# Mutating a minibinder against ribosomal protein eL31

The binder covers a face of large ribosomal subunit protein eL31, from TACK group archaea, made of a strand, the loop that follows it and two helices. Arginines and lysines lie here among exposed hydrophobic side chains. The 90-residue minibinder meets this surface with its third and fourth helices.

Target sequence: MAEERKIFLRLGRIVREKYPRRRRAAGEVRTIRRIVARIMKIDQEKVKIDPLLNEIIWSRGNNPPRRLRISVEYDEEEGLATVKPLFE

Starting binder: MKNFEEVLKKFKEAKEKAKEEDPDFFEILKEILKNIKSFESMSLDEMEDYIEFLYVKANEDFLSEEERELIFDLIDFLEDEYVEKKKEKQ

Computed backbone of the complex, before any changes:
């Protein structure tokens, strides 16, 4: 059974300080994956980033969003979490 | 931005109020306050891990928006401390 969960993140500041400009998009994706894995209590390998969310993050390059809302859809049968952008 | 003592006071007051009225939030506040006193001695990696822990707690699905914003107030302060400490190592 698939479950859906809103997640609230404010990673822009720490991502900007931790990663140089050229690596901020990749750093943000890695950080999102790590945090979602902790929230869902699954391995990071089981966390999939939806292509649209990936596109949004990479389109912002060196200016990560200050506030990011995401939706996580968890498939218990596959043990997979898919991270999607949440539009409100 | 708030200073550390002001944020800590808010958390202690919230903890006392939650003790009688909101046991799930009380447990979250206890866990947060257990580790906050040692934050100043943390390495950059430890600060990052603690901040990520706070993100996990801020996303517990039973939290009200007000309760979540209180945790984000602490996150804001700690990220400022992280930035300052990282500048000192550069």
């Amino acid at each position: 059974m698939a479950e859906e969960r809103k997640i609230f993140l404010r990673l822009g500041r720490i991502v900007r300080e931790k990663y140089p400009r050229r690596r901020r998009a990749a750093g943000e994706v890695r950080t999102i994956r790590r945090i979602v894995a902790r929230i869902m209590k699954i391995d990071q390998e089981k966390v999939k980033i939806d292509p649209l969310l990936n596109e949004i993050i990479w389109s912002r390059g060196n200016n990560p969003p200050r506030r990011l809302r995401i939706s996580v859809e968890y498939d218990e049968e596959e043990g997979l979490a898919t991270v999607k952008p949440l539009f409100e | 931005m708030k200073n550390f003592e002001e944020v800590l006071k808010k958390f202690k007051e919230a903890k006392e109020k939650a003790k009688e009225e909101d046991p799930d939030f009380f447990e979250i506040l206890k866990e947060i306050l257990k580790n906050i006193k040692s934050f100043e001695s943390m390495s950059l990696d430890e600060m990052e891990d603690y901040i990520e822990f706070l993100y996990v707690k801020a996303n517990e699905d039973f939290l009200s928006e007000e309760e979540r914003e209180l945790i984000f107030d602490l996150i804001d302060f700690l990220e400022d401390e992280y930035v300052e400490k990282k500048k000192e190592k550069q």

All structures and binding effects described here are predicted, not measured. Each step mutates the template, meaning the best binder so far, and is compared with it.

Step 1. Versus the template, Asp73Asn is predicted to bind about equally well. Neither side chain makes a steady target contact, which may be why removing the charge matters little. The template is kept.

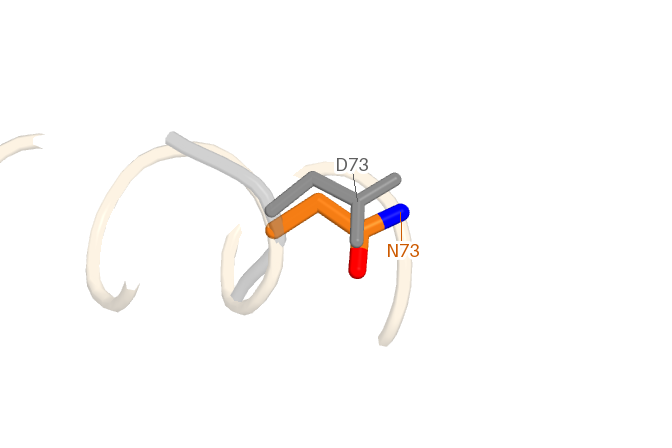
Asp73Asn, with the old side chain gray and the new one orange; target residues, blue in the close-ups, are too distant to appear here. Throughout, dashed lines are the polar contacts of just the one model drawn; the text counts only contacts that most of the models share.

Step 2. Introducing Glu48Val/Tyr55Met/Glu79Lys/Tyr82Phe greatly decreases predicted affinity. In the template, Glu48 pairs with target Lys18, and Tyr55 hydrogen-bonds to the backbone of target Arg10. The variant cannot be placed reliably. Trading two acids for a valine and a lysine probably suits this basic surface poorly, but no single mutation can be blamed. The set is dropped.

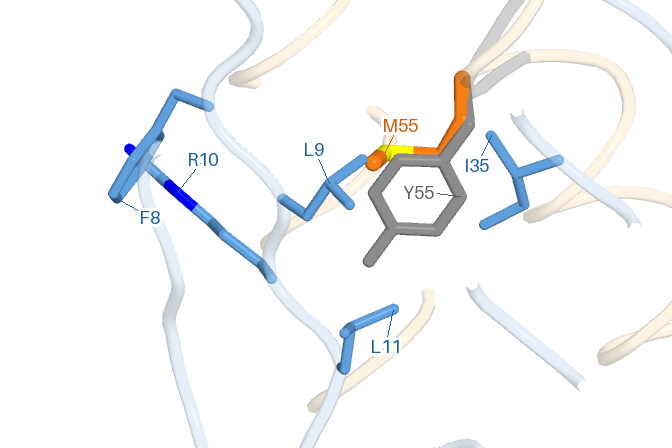
Tyr55Met beside target Leu9, Arg10, Leu11 and Ile35.

Step 3. With Asp80Val/Val83Phe in place, predicted binding is far weaker. Asp80 forms a salt bridge with target Arg13, and Val83 rests against target Arg13 and Glu17. Lost charge or added bulk could be responsible, but the variant's position is too uncertain to tell. Both are discarded.

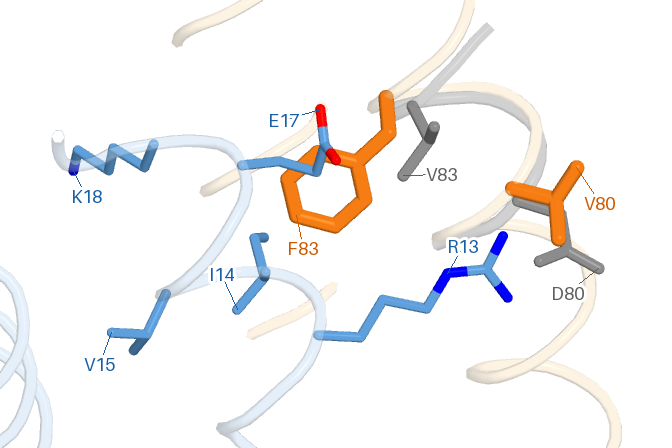
Asp80Val/Val83Phe laid onto the template's pose, near target Arg13, Ile14 and Glu17.

Step 4. Versus the template, Tyr55Asn/Asp61Glu is predicted to bind far better. Asn55 keeps the hydrogen bond to the target's Arg10 backbone and still touches its Leu9, Leu11 and Ile35. In the binder's loop, the longer Glu61 forms a salt bridge with target Arg5, which aspartate only grazes. New contacts along both helices suggest a closer fit, though the credit cannot be divided. This becomes the template.

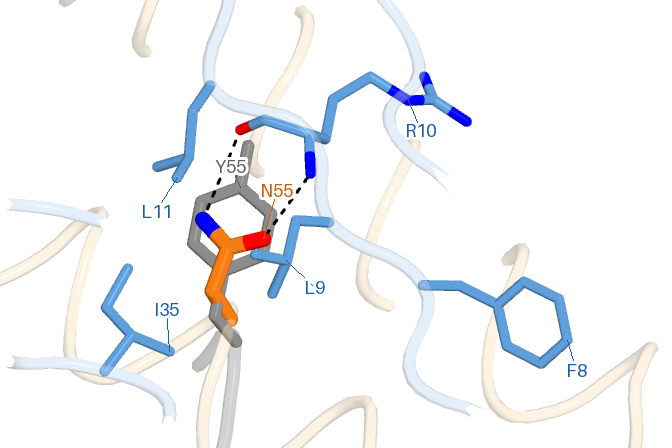
Tyr55Asn beside target Leu9, Arg10, Leu11 and Ile35.

Step 5. Introducing Asn55Val decreases predicted affinity. Valine's side chain cannot hydrogen-bond to the target's Arg10 backbone, and it packs only against target Leu9. A small hydrophobic group seems insufficient here, despite the nonpolar neighbors. Asn55 stays.

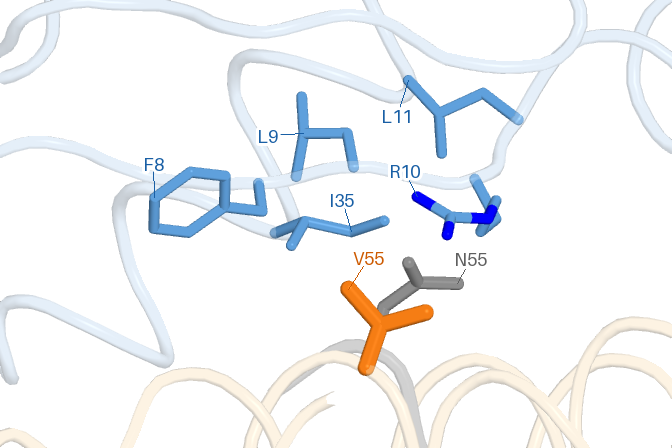
Asn55Val near target Leu9, Arg10 and Ile35.

Step 6. With Glu48Lys/Asn55Gln/Glu79Ser/Val83Ala in place, modelled binding is weaker. Lys48 replaces a salt bridge with a positive charge close to target Lys18 and Arg34, a likely source of repulsion. Gln55 keeps the backbone hydrogen bond but leaves target Leu9 and Leu11. Ser79 lacks glutamate's bond to the target's Ile14 backbone, while Ala83 still touches target Glu17. None is retained.

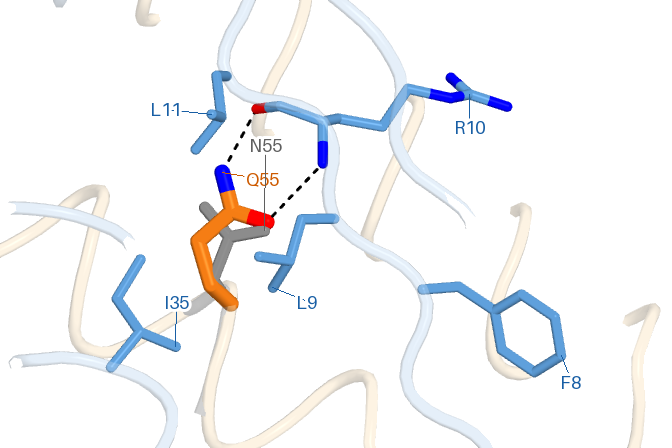
Asn55Gln with target Leu9, Arg10, Leu11 and Ile35.

Step 7. Versus the template, Glu61Asp/Phe72Trp/Ile75Leu/Asp76Glu is expected to bind worse. Asp61 loses the salt bridge to target Arg5, and Glu76 loses those to target Arg10 and Arg66. Trp72 still covers target Phe8 and Arg10, but Leu75 hardly reaches the latter. Both acid swaps preserve charge, so side-chain length probably matters too. The template stands.

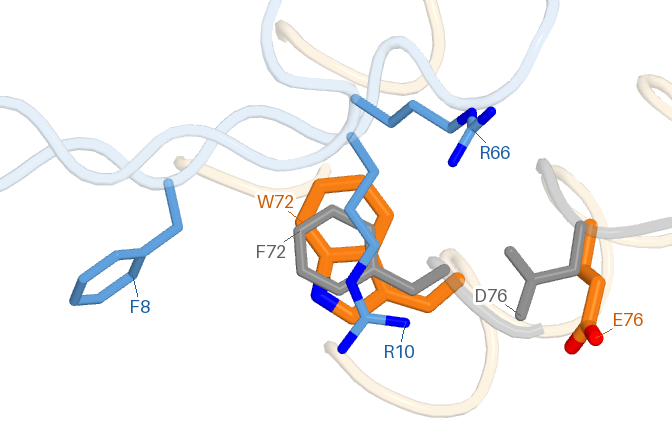
Phe72Trp and Asp76Glu near target Phe8, Arg10 and Arg66.

Step 8. Introducing Glu79Asp increases predicted affinity. Glutamate touches target Arg13 and hydrogen-bonds to the target's Ile14 backbone. Aspartate instead nestles against target Gly12 and Arg13, engaging the arginine through both a backbone hydrogen bond and a salt bridge. The shorter acid appears to fit this loop better and joins the template.

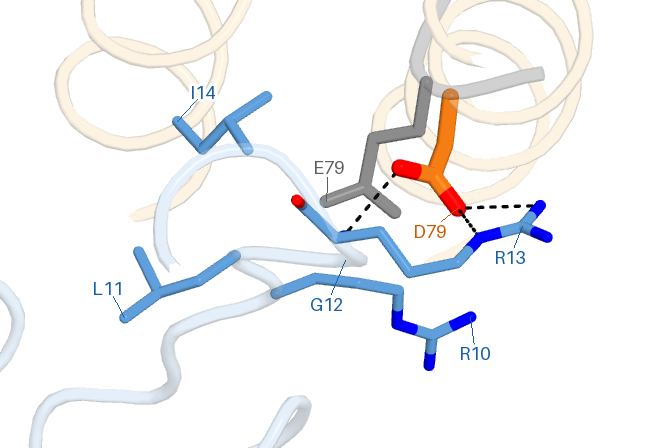
Glu79Asp at target Gly12, Arg13 and Ile14.

Step 9. With Phe53Trp/Arg68Ile/Phe72Met/Asp79Glu in place, predicted binding is far weaker. Glu79 gives up both polar links to target Arg13, and Ile68 loses arginine's contact with target Phe8. Met72 still packs against target Phe8 and Arg10, while position 53 remains peripheral. Step 8 suggests that the reversal at 79 explains part of the loss. The set is dropped.

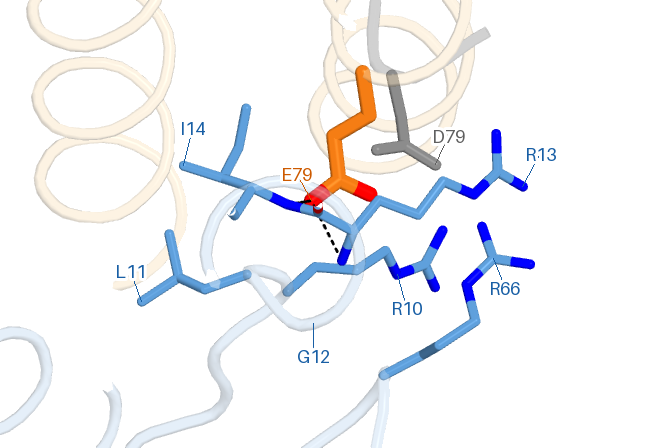
Asp79Glu beside target Gly12, Arg13, Ile14 and Arg66.

Step 10. Versus the template, Phe72Tyr is predicted to bind worse. Tyrosine gains a hydrogen bond to the target's Phe8 backbone and still touches its Arg10, but no longer packs against Phe8. That packing is apparently worth more than the new bond. The template is unchanged.

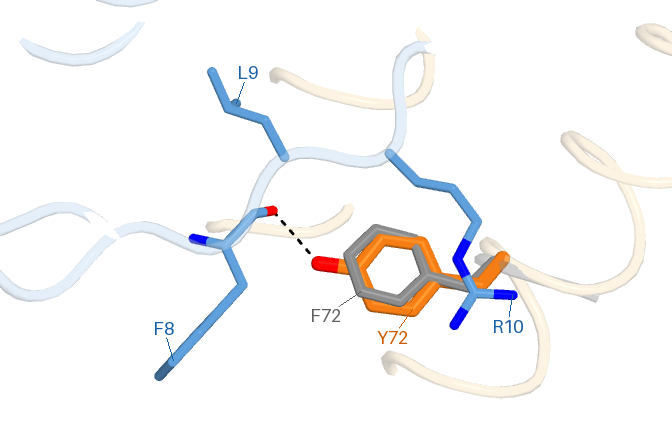
Phe72Tyr next to target Phe8, Leu9 and Arg10.

Step 11. Introducing Glu52Asp/Tyr82Trp leaves predicted affinity about the same. Asp52 preserves the salt bridge to target Arg34 and the contact with target Ile35. Trp82 covers target Ile14 and Glu17 as tyrosine does, and adds Lys18. With the main interactions conserved and no clear gain, neither is adopted.

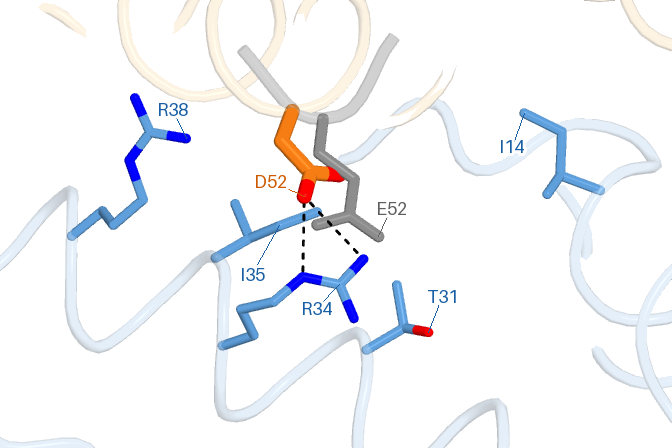
Glu52Asp facing target Arg34, Ile35 and Arg38.

Step 12. With Asn55Lys in place, computed binding is far weaker. Lysine keeps the hydrogen bond to the target's Arg10 backbone but loses packing against its Leu9 and Ile35. The binder's Asp79 also loses its salt bridge to target Arg13. A long, positive side chain probably fits badly amid this basic surface. Asn55 stays.

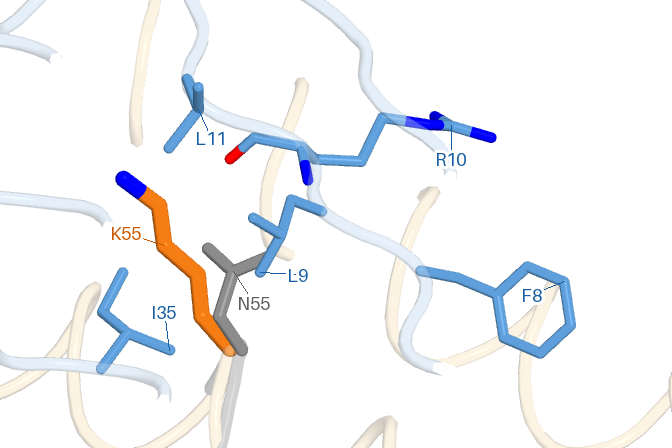
Asn55Lys among target Leu9, Arg10 and Ile35.

Step 13. Versus the template, Ser41Glu/Phe72Leu/Tyr82Arg/Val83Gln is predicted to bind better. Arg82 trades contact with target Ile14 for a salt bridge to target Glu17, to which Gln83 adds a hydrogen bond. Leu72 preserves the packing on target Phe8 and Arg10, and position 41 still has no steady contact. The binder's Leu44 now meets target Ile14, Glu17 and Lys18. Polar partners for the glutamate plausibly help, though no mutation is isolated. All four enter the template.

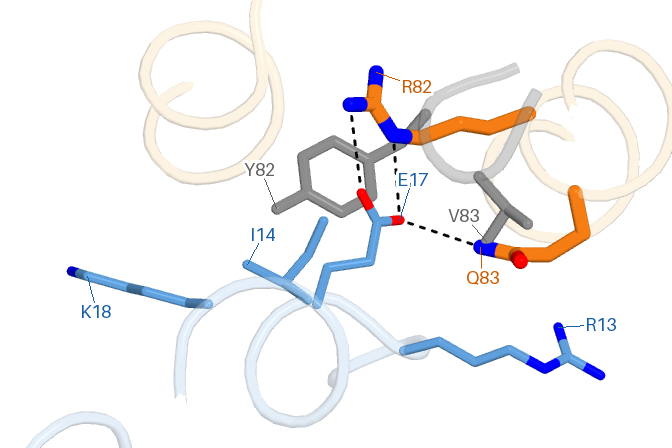
Tyr82Arg and Val83Gln near target Arg13, Ile14, Glu17 and Lys18.

Step 14. Introducing Asn55Trp/Leu72Glu sharply decreases predicted affinity. Tryptophan may crowd the place where asparagine meets the target's Arg10 backbone, and glutamate removes a hydrophobic partner for target Phe8. No dependable model of the complex emerges to test either idea. The pair is discarded.

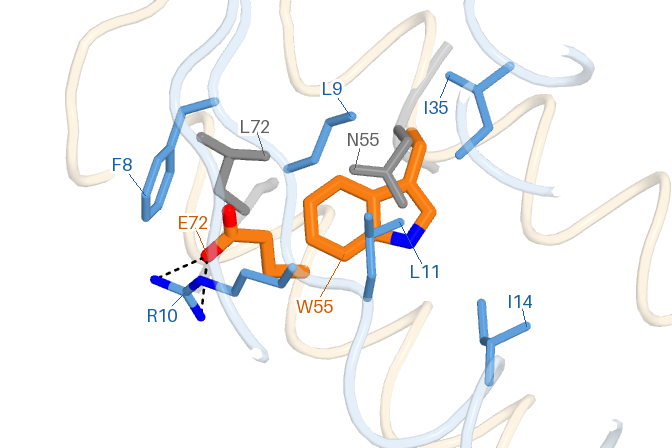
Asn55Trp/Leu72Glu with target Phe8, Leu9, Arg10 and Ile35.

Step 15. With Glu52His/Arg68Gln in place, predicted binding is weaker. His52 touches target Thr31 and Ile35 but loses the salt bridge to target Arg34. Gln68 still packs on target Phe8, although the neighboring Glu69 no longer pairs with target Arg10. The lost charge pairs are a likely cause, and the template is kept.

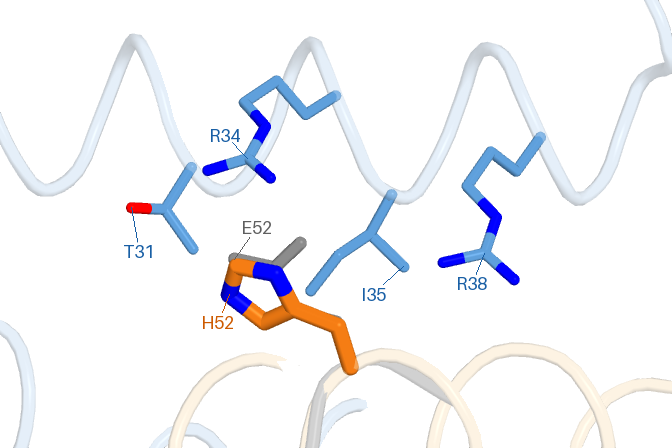
Glu52His near target Thr31, Arg34 and Ile35.

Step 16. Versus the template, Asn55Asp is expected to bind worse. Aspartate retains the hydrogen bond to the target's Arg10 backbone and the contact with its Leu9, but leaves its Ile35. The binder's Leu44 also loses its target contacts. Partly burying a charge may be costly here, even on a basic target. Asn55 stays.

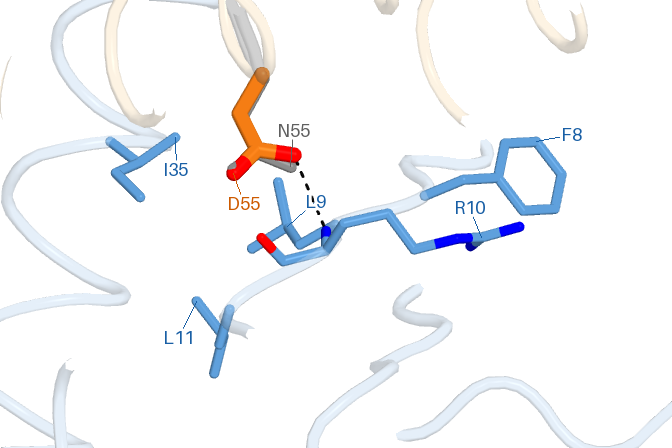
Asn55Asp beside target Leu9, Arg10 and Ile35.

The best design is the template from step 13, which carries Ser41Glu/Tyr55Asn/Asp61Glu/Phe72Leu/Glu79Asp/Tyr82Arg/Val83Gln. It is predicted to bind far better than the starting binder, with a confidently modelled interface.

Final binder: MKNFEEVLKKFKEAKEKAKEEDPDFFEILKEILKNIKSFEEMSLDEMEDYIEFLNVKANEEFLSEEERELILDLIDFLDDERQEKKKEKQ

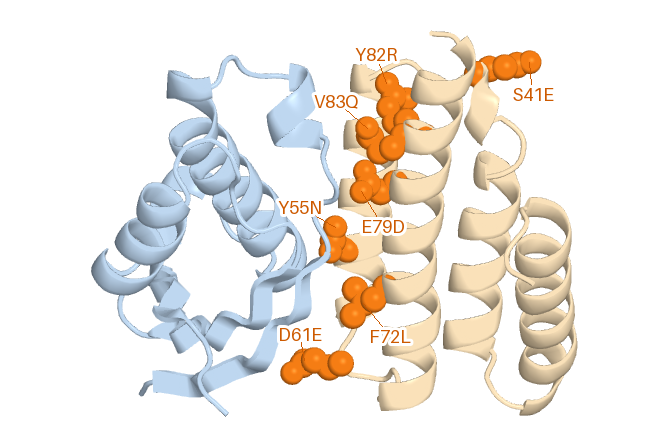
The final complex, with the target pale blue, the binder pale orange and side chains that differ from the start as orange spheres.

The predictions favor a binder that meets the target's exposed backbone with small polar side chains. At position 55 they prefer neutral asparagine, which bonds to the target's Arg10 backbone while packing on its Leu9 and Ile35. Valine, lysine and aspartate each fare worse there. The binder's Asn59, never varied, bonds to the same strand.

Around this center, the predictions favor acids of suitable length: Glu48 for target Lys18, glutamate or aspartate at 52 for target Arg34, Glu61 for target Arg5, Asp76 for target Arg10, and Asp79 and Asp80 for target Arg13. Only the preference at 79 is isolated by a single mutation. Leucine or phenylalanine at 72 suits target Phe8, and Arg82 and Gln83 complement target Glu17.

The changes to avoid, as modelled, are positive charge at 48 or 55, removal of acids that pair with the target, and a polar group at 72 that costs the packing against target Phe8.